# Building a minibinder around an isoleucine of a DUF1364 protein

An isoleucine stands out on one strand of our target, a DUF1364 domain-containing protein. Its backbone pairs with a strand of the starting 88-residue minibinder, while its greasy side chain nestles against both that strand and a binder helix. Every structure and binding effect here is computed by a prediction model, not measured.

Target sequence: MSAPKMTKARKLAKGQPCMIRIPGICNGNPETTVLAHYRLAGYSGTGMKPPDEMGAWACSACHDVVDGRVRPKYSWISGGDGSLLSSDRFSSGAIKLMHAEGVMRTQQAIREMGR

Starting binder: SRVFELVKRAKELGEPIFVAVHPNKKRPGFYFLVLWSGPMMVVLANITKDQYERLIALIQEFMAGKGLSEEEFERRLDEILEEVEANQ

Backbone model:
């Protein structure tokens, strides 16, 4: 499958901070950042890609999760006793919310740049 | 160090520290370690498996409150962070 065309918005994503920021997943590496398009039910037709204005700057790790390519394990050190804990799921609703918040942060940041 | 401040804050507040480890595709055997607690996120680039395992274990010991003083924690933490800095 050929690579999608690089719009101005997609090119802008390179080097930007991740705006999705999934706790325990985000890699914080701006070199990996791409525009991760949010698919809002009823907004885009089946098979149509969402517009770039529905995109969030996402590091590669967050991008894989929001696109459904990876089912992450979430690891943390407990604040109570220092135990290393993990969960093998993060609800799909929580992931969608983080993606949508990422869109809002991204689009605000773009507006602040005068673009 | 930013790691020290993140861990100290998490311990004082009883909050979790989320942990992620990602391979550095450009440098086999090296990783990105991400620590996240509340508003704070710290990324340690080019850490080895031995180093992040030791770092996580040290943080766990400190969070558990089992005789490790803040001063001793910071000293041992700085030793690991110096090793990681040498990988850059």
């Amino acid at each position: 499958m050929s690579a999608p065309k690089m719009t101005k918005a997609r090119k802008l994503a390179k080097g930007q901070p991740c705006m999705i920021r999934i706790p325990g997943i985000c890699n914080g590496n701006p070199e990996t950042t791409v525009l991760a398009h949010y698919r809002l039910a009823g907004y885009s037709g089946t098979g149509m890609k969402p517009p770039d204005e529905m995109g969030a700057w996402a590091c590669s790790a967050c991008h894989d999760v929001v696109d459904g390519r990876v089912r992450p394990k979430y690891s943390w050190i407990s604040g109570g006793d220092g135990s290393l804990l993990s969960s093998d799921r993060f609800s799909s609703g929580a992931i969608k919310l983080m993606h949508a918040e990422g869109v809002m942060r991204t689009q605000q940041a773009i507006r602040e740049m005068g673009r | 160090s930013r790691v020290f401040e993140l861990v100290k804050r998490a311990k004082e507040l009883g909050e979790p520290i989320f942990v992620a480890v990602h391979p550095n595709k450009k440098r086999p055997g090296f990783y990105f370690l991400v620590l996240w607690s509340g508003p704070m996120m710290v990324v340690l680039a080019n850490i080895t498996k031995d180093q992040y395992e030791r770092l996580i274990a040290l943080i766990q010991e400190f969070m558990a409150g089992k005789g490790l003083s803040e001063e001793e924690f910071e000293r041992r933490l700085d030793e690991i962070l110096e090793e990681v800095e040498a990988n850059q």

That isoleucine is target Ile77. The binder also meets a second target region, the mostly looping stretch from Arg21 to Glu31. Replacements are always in the binder, and each mutant is built on the running best, which changes only when a mutant beats it.

## Lys26Arg and Glu53Gln

Could Lys26Arg with Glu53Gln give the binder a tighter hold on the target?

Result: Yes, a tighter hold is predicted. In a binder loop, Arg26 keeps lysine's salt bridge to target Glu31 and also rests against it, perhaps thanks to its broad, flat tip. Position 53, in the second helix, makes no lasting contact either way. Neither replacement is tested alone, and both carry forward.

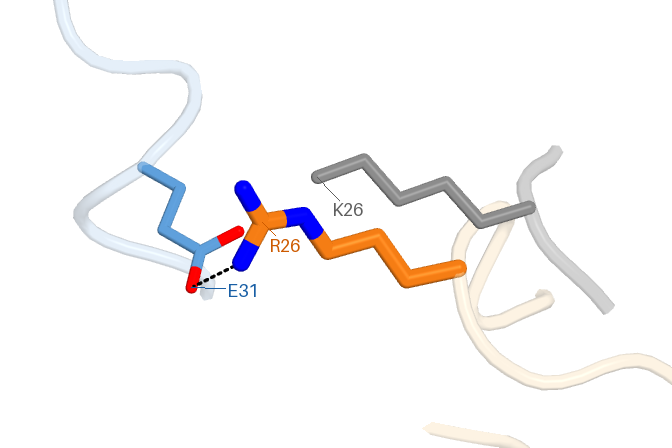
Lys26Arg beside target Glu31, with the old side chain gray, the new one orange and the target blue. Each close-up shows one of several predicted models, with close polar atoms joined by dashes; the text follows the consensus of the predictions, so the two can differ.

## Ala20Pro and Arg26Lys

Were the binder to carry Ala20Pro and Arg26Lys, how would it fare?

Result: Likely worse than the running best. Ala20, in the first strand, touches target Gly24 and Ile25, whereas proline reaches only Gly24. Lys26 keeps just the salt bridge to target Glu31. Proline lacks a backbone NH and may suit this strand poorly.

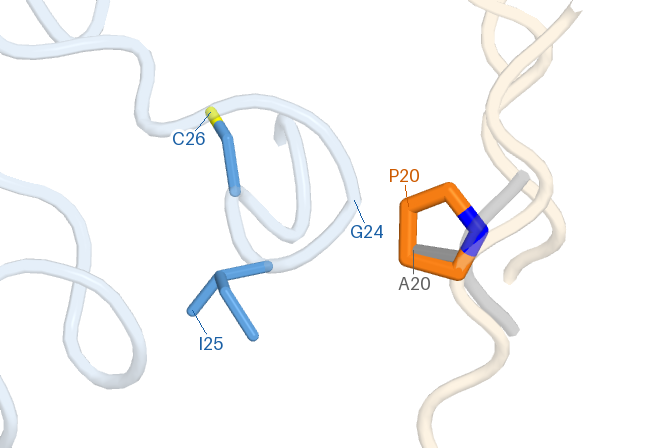
Ala20Pro with target Gly24, Ile25 and Cys26.

## Glu15Val and Phe32His

Does the Glu15Val, Phe32His mutant bind more tightly than the running best?

Result: No, far less tightly in the prediction, which finds no reliable pose. Loop residue Glu15 only grazes target Gly79, while Phe32, in the second strand, lies against target Asn29. A smaller, more polar ring may cover that spot less well.

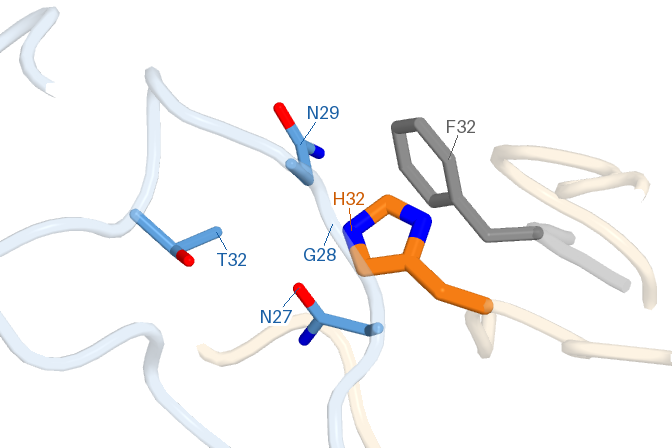
Phe32His with target Asn27, Gly28, Asn29 and Thr32.

## Phe32Thr and Gln60Arg

What do Phe32Thr and Gln60Arg mean for binding?

Result: Greatly reduced predicted binding, with the binder's placement uncertain. Threonine removes the ring that meets target Asn29. Gln60, in the second helix, leans on target Ile77 and hydrogen-bonds to the backbone of target Gly82, a fit that the longer, charged arginine may not reproduce.

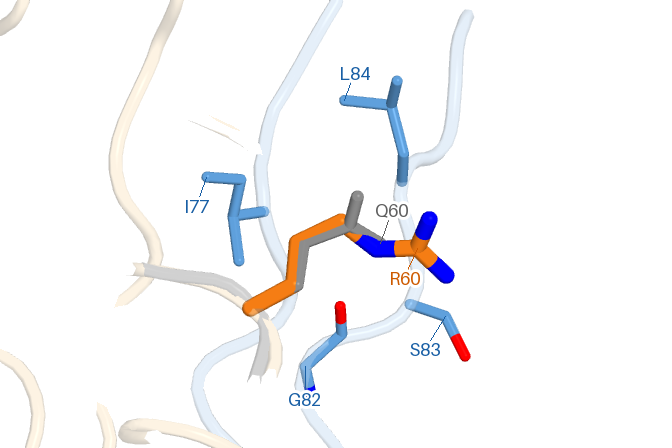
Gln60Arg, laid onto the earlier design's pose, with target Ile77, Gly82, Ser83 and Leu84.

## His22Phe and Ile56Met

Does the His22Phe, Ile56Met mutant retain, exceed or fall short of the running best's binding?

Result: It is predicted to fall far short. His22, in the first strand, hydrogen-bonds to the backbone of target Ile25 and Cys26. Phenylalanine's ring cannot, and it loses steady contact. The salt bridge to target Glu31 also goes. Helix position 56 merely brushes target Ile77 either way.

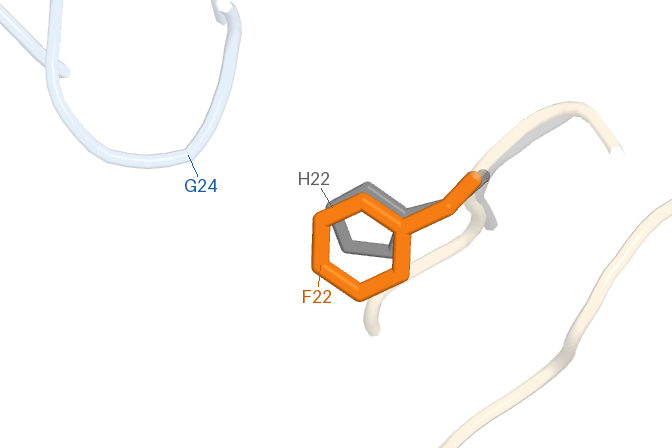
His22Phe near target Gly24, with the old binder laid onto the new pose.

## Arg26Lys, Val43Thr and Glu74Arg

Arg26Lys, Val43Thr and Glu74Arg would impair recognition of the target. True?

Result: Not true; predicted recognition improves greatly. Lys26 holds target Glu31 as arginine does. Thr43, in the third strand, sits against target Gly28 like valine but brings a hydroxyl, and position 74 in the third helix stays out of steady contact. Binder Trp36 gains a hydrogen bond to the backbone of target Arg21. These modest changes do not fully explain so large a gain. All three replacements carry forward.

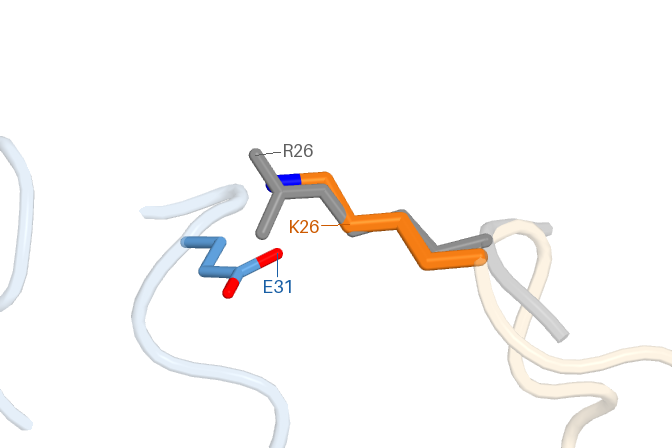
Arg26Lys beside target Glu31.

## His22Met and Phe32Leu

Could His22Met with Phe32Leu tighten the binder's hold?

Result: No, a much looser hold is predicted. Met22 gives up histidine's hydrogen bonds and only skims target Gly24, while Leu32 loses target Asn29. The binder shifts, and its salt bridge breaks. Plain hydrophobic side chains seem poor substitutes along this polar loop.

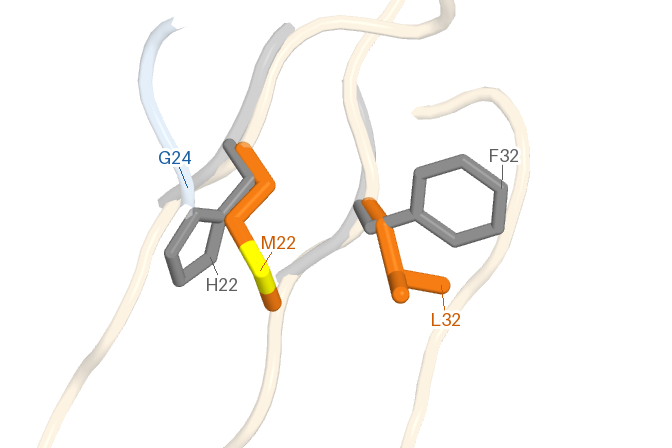
His22Met and Phe32Leu with target Gly24, the old binder laid onto the new pose.

## Pro16Trp and Gln60Tyr

How would a binder carrying Pro16Trp and Gln60Tyr fare?

Result: Likely far worse than the running best, and no convincing pose emerges. Pro16, in a loop, rests on target Trp76, and Gln60 fits against target Ile77 and Gly82. Large aromatic rings may crowd either spot.

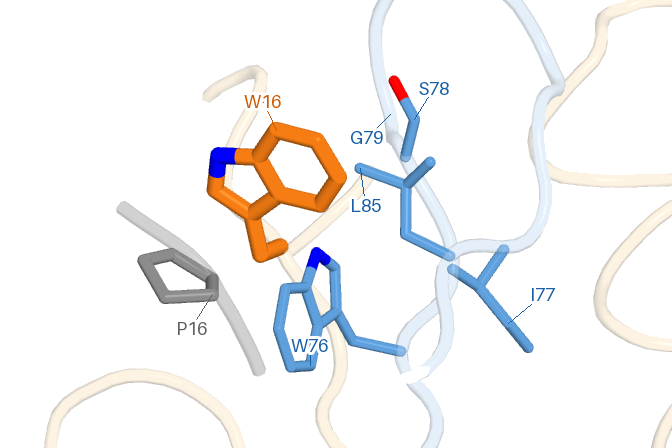
Pro16Trp with target Trp76, Ile77, Ser78, Gly79 and Leu85.

## Gly14Tyr and Val19Gln

Does the Gly14Tyr, Val19Gln mutant bind more tightly than the running best?

Result: No, it is predicted to bind far less tightly and cannot be placed reliably. Val19 pairs its backbone with target Ser75 and sets its side chain against target Ile77, which polar glutamine probably suits less well. Tyrosine also adds bulk where the binder's loop grazes target Gly79.

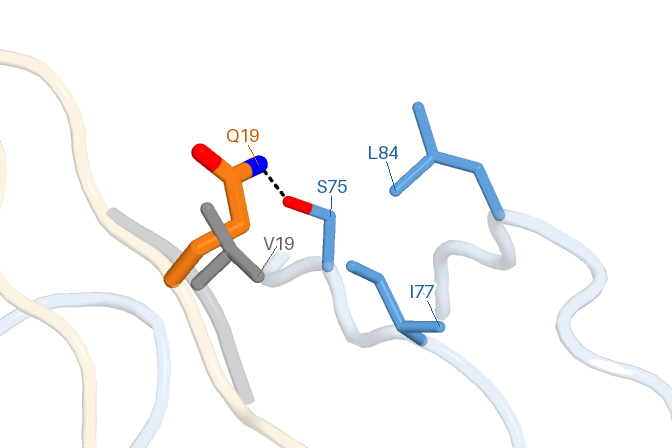
Val19Gln with target Ser75, Ile77 and Leu84.

## Met41Gln and Ala64Ile

What is the consequence of Met41Gln and Ala64Ile?

Result: Sharply reduced computed binding, without a dependable pose. Met41, in the third strand, lies against target Arg21 and Cys26, and glutamine offers similar length with less hydrophobic surface. Helix residue Ala64 just reaches target Asp81 and Gly82, where isoleucine may be too bulky.

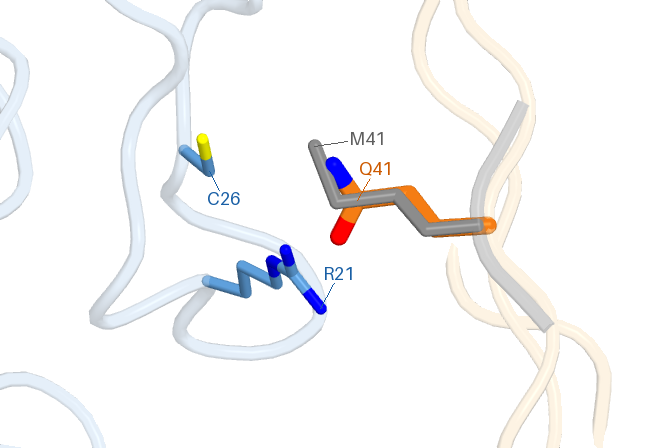
Met41Gln, laid onto the earlier design's pose, with target Arg21 and Cys26.

## Val19Ser, Val34Thr and Met63Thr

With Val19Ser, Val34Thr and Met63Thr, does binding match, exceed or fall short of the running best?

Result: It falls far short in the model. Ser19 keeps the backbone bond to target Ser75, but neither it nor helix residue Thr63 still covers target Ile77. Thr34, in the second strand, leaves target Asn27, and the binder moves. Backbone pairing apparently needs hydrophobic support.

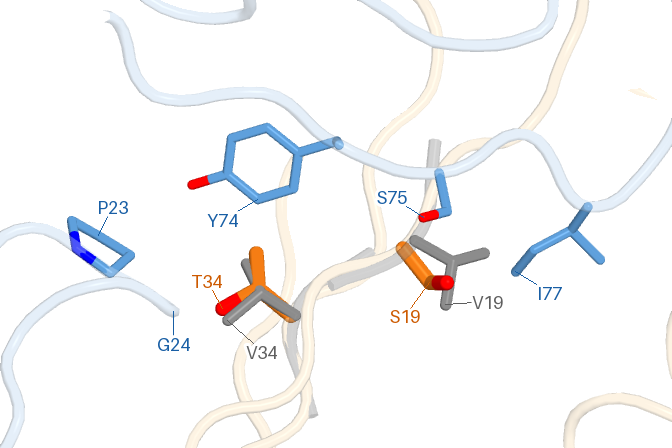
Val19Ser and Val34Thr with target Pro23, Gly24, Tyr74, Ser75 and Ile77, the old binder laid onto the new pose.

## Ile17Phe, Phe32Leu and Gln60Glu

Is it true that Ile17Phe, Phe32Leu and Gln60Glu would impair recognition?

Result: True, predicted recognition suffers badly, leaving the pose unresolved. Ile17 pairs with the backbone of target Ile77, and a ring could disturb that strand. Leu32 drops the aromatic face beside target Asn29, while Glu60 lacks the amide that probably donates to target Gly82.

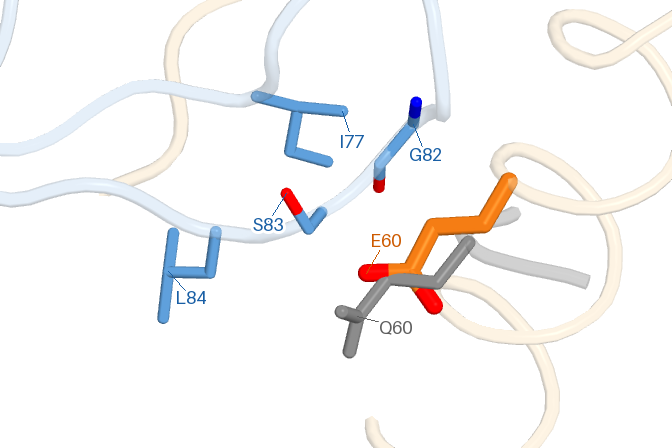
Gln60Glu with target Ile77, Gly82, Ser83 and Leu84.

## Phe18Val and Ala64Leu

Could Phe18Val and Ala64Leu give a tighter hold?

Result: No, the expected hold is far looser, with no trustworthy placement. Phe18, in the first strand, spans target Pro23, Tyr74 and Trp76, linking both halves of the site. Valine is probably too short for that, though leucine's bulk near target Asp81 could also matter.

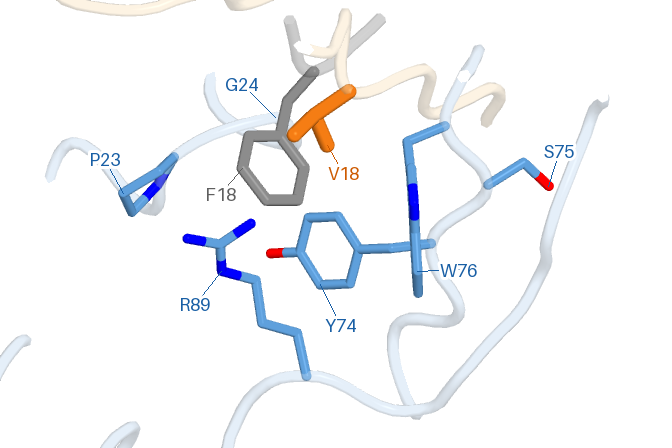
Phe18Val with target Pro23, Gly24, Tyr74, Ser75, Trp76 and Arg89.

## Phe18Ile, His22Tyr and Ala64Leu

Were the binder to carry Phe18Ile, His22Tyr and Ala64Leu, how would it do?

Result: Likely far worse than the running best, and its position is uncertain. Isoleucine offers no flat face to target Pro23 and Trp76. Tyrosine may overshoot the target backbone that His22 reaches, and Leu64 again enlarges a small helix residue.

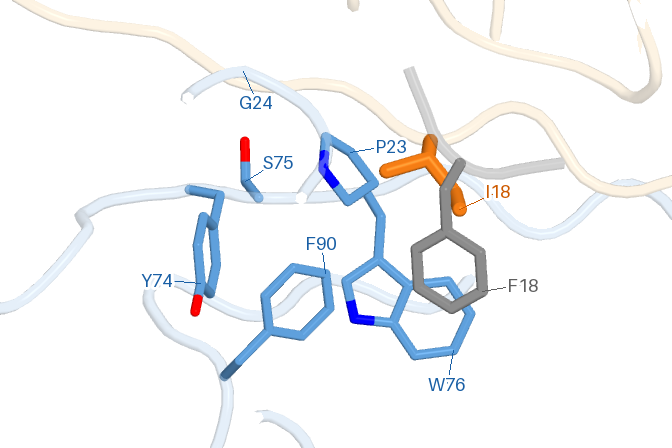
Phe18Ile with target Pro23, Gly24, Tyr74, Ser75, Trp76 and Phe90.

## Phe18Trp and Gln60Tyr

Does the Phe18Trp, Gln60Tyr mutant bind more tightly than the running best?

Result: No, modelled binding is far weaker, and no clear pose appears. Tryptophan stays aromatic but may be too large between target Pro23 and Trp76. Tyrosine removes the amide beside target Gly82, so either replacement could be responsible.

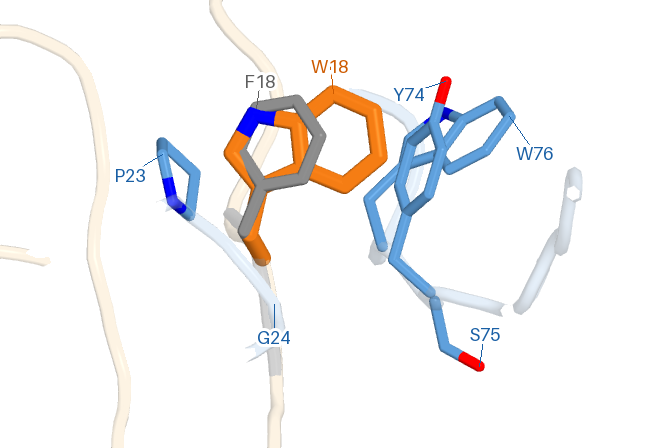
Phe18Trp, laid onto the earlier design's pose, with target Pro23, Gly24, Tyr74, Ser75 and Trp76.

## Glu15Asp and Lys26Gly

How do Glu15Asp and Lys26Gly affect binding?

Result: Predicted binding is greatly reduced. Asp15 grazes target Gly79 just as glutamate does, but Gly26 has no side chain to pair with target Glu31. Binder His22 also loses target Cys26, and binder Phe18 loses target Pro23. The missing charge and a floppier loop are plausible causes.

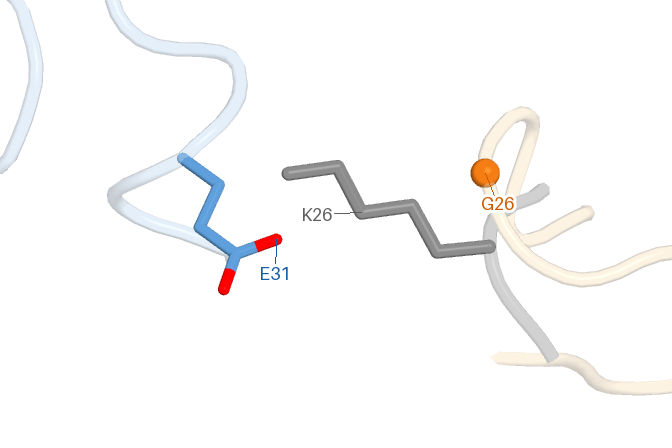
Lys26Gly beside target Glu31.

## His22Phe, Phe32Tyr and Gln60Val

Does the His22Phe, Phe32Tyr, Gln60Val mutant retain, exceed or fall short of the running best's binding?

Result: Its computed binding falls far short, without a credible pose. Phe22 and Val60 cannot form their predecessors' side-chain hydrogen bonds to the target backbone, which may loosen both halves of the site. The effect of Tyr32's hydroxyl cannot be separated out.

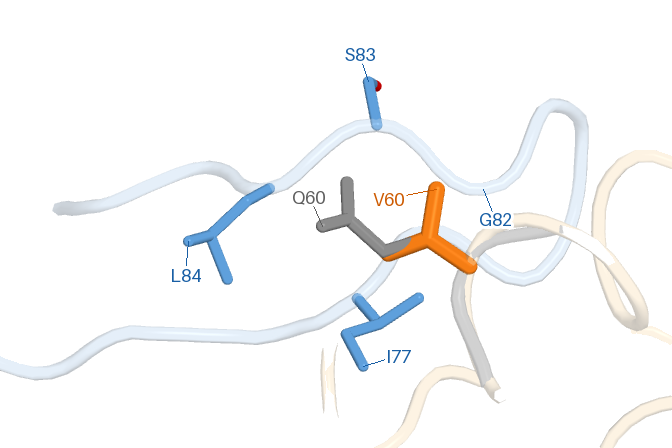
Gln60Val, laid onto the earlier design's pose, with target Ile77, Gly82, Ser83 and Leu84.

## Pro16Tyr, Val19His and His22Gln

Pro16Tyr, Val19His and His22Gln would impair recognition. True?

Result: True, the model predicts severe impairment and cannot settle on a placement. Tyr16 and His19 put larger, more polar groups where compact ones meet target Trp76 and Ile77. Gln22 can hydrogen-bond, but perhaps not with histidine's geometry.

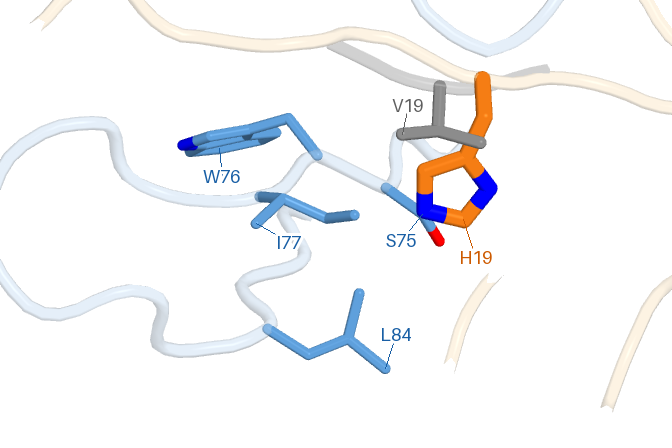
Val19His with target Ser75, Trp76, Ile77 and Leu84.

## Glu15Asp and Trp36Gln

Could Glu15Asp with Trp36Gln tighten the binder's hold?

Result: Yes, the predicted hold is tighter. In the second strand, Gln36 keeps tryptophan's hydrogen bond to the backbone of target Arg21 and its contact with target Pro23. It gives up target Ile22, Gly24 and Cys26 but settles against Arg21, which may suit a slimmer, polar neighbour. Asp15 only brushes target Ile77 and Gly79. Elsewhere, binder Ala20 gains target Ile25, while binder His22 loses target Cys26. Credit belongs to the pair, and both are kept.

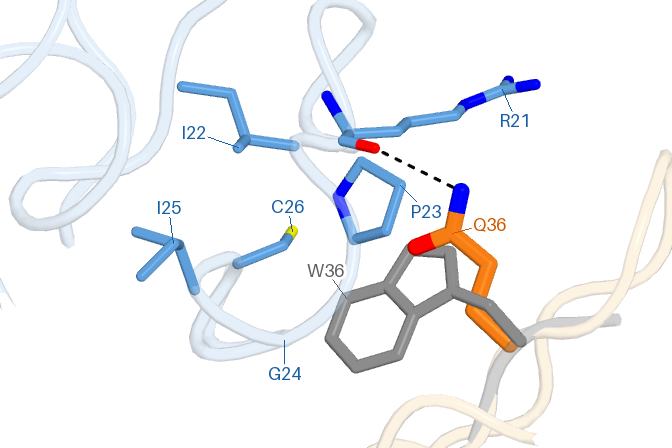
Trp36Gln with target Arg21 through Cys26.

## What this target wants

That last mutant is the overall best, with a confidently modelled interface and far better predicted binding than the start. It carries Glu15Asp, Trp36Gln, Val43Thr, Glu53Gln and Glu74Arg.

Final binder: SRVFELVKRAKELGDPIFVAVHPNKKRPGFYFLVLQSGPMMVTLANITKDQYQRLIALIQEFMAGKGLSEEEFRRRLDEILEEVEANQ

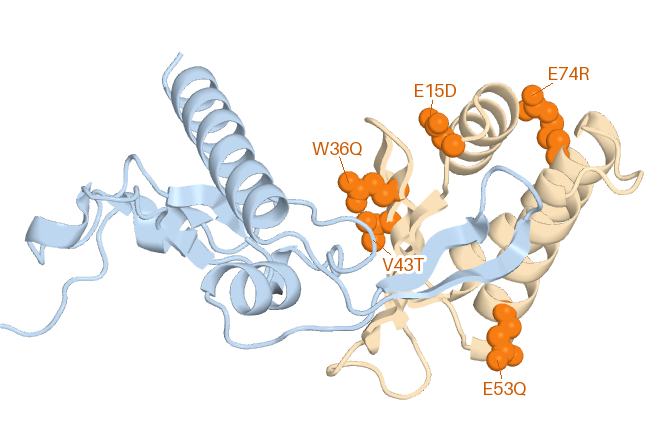
The final complex, with the target pale blue, the binder pale orange and side chains that differ from the start as orange spheres.

Along the target's strand, the predictions favor backbone pairing through binder Ile17 and Val19, with hydrophobic Val19, Ile59 and Met63 around target Ile77. They also favor compact Pro16 on target Trp76, a phenylalanine at 18 bridging to target Pro23, and Gln60's amide at target Gly82.

Along the target's loop, they favor hydrogen bonds to its backbone from binder His22 and position 36, where glutamine serves without a large ring. Binder Ala20, Phe32, Val34, Met41 and Thr43 supply the packing, and lysine or arginine at 26 pairs with target Glu31.

Because replacements always come in groups here, lessons about single positions remain inferences. Still, the predictions argue against polar residues at 19, proline at 20, resizing Phe18, replacing His22, Phe32 or Gln60, adding bulk at 16 or 64, and removing the positive charge at 26.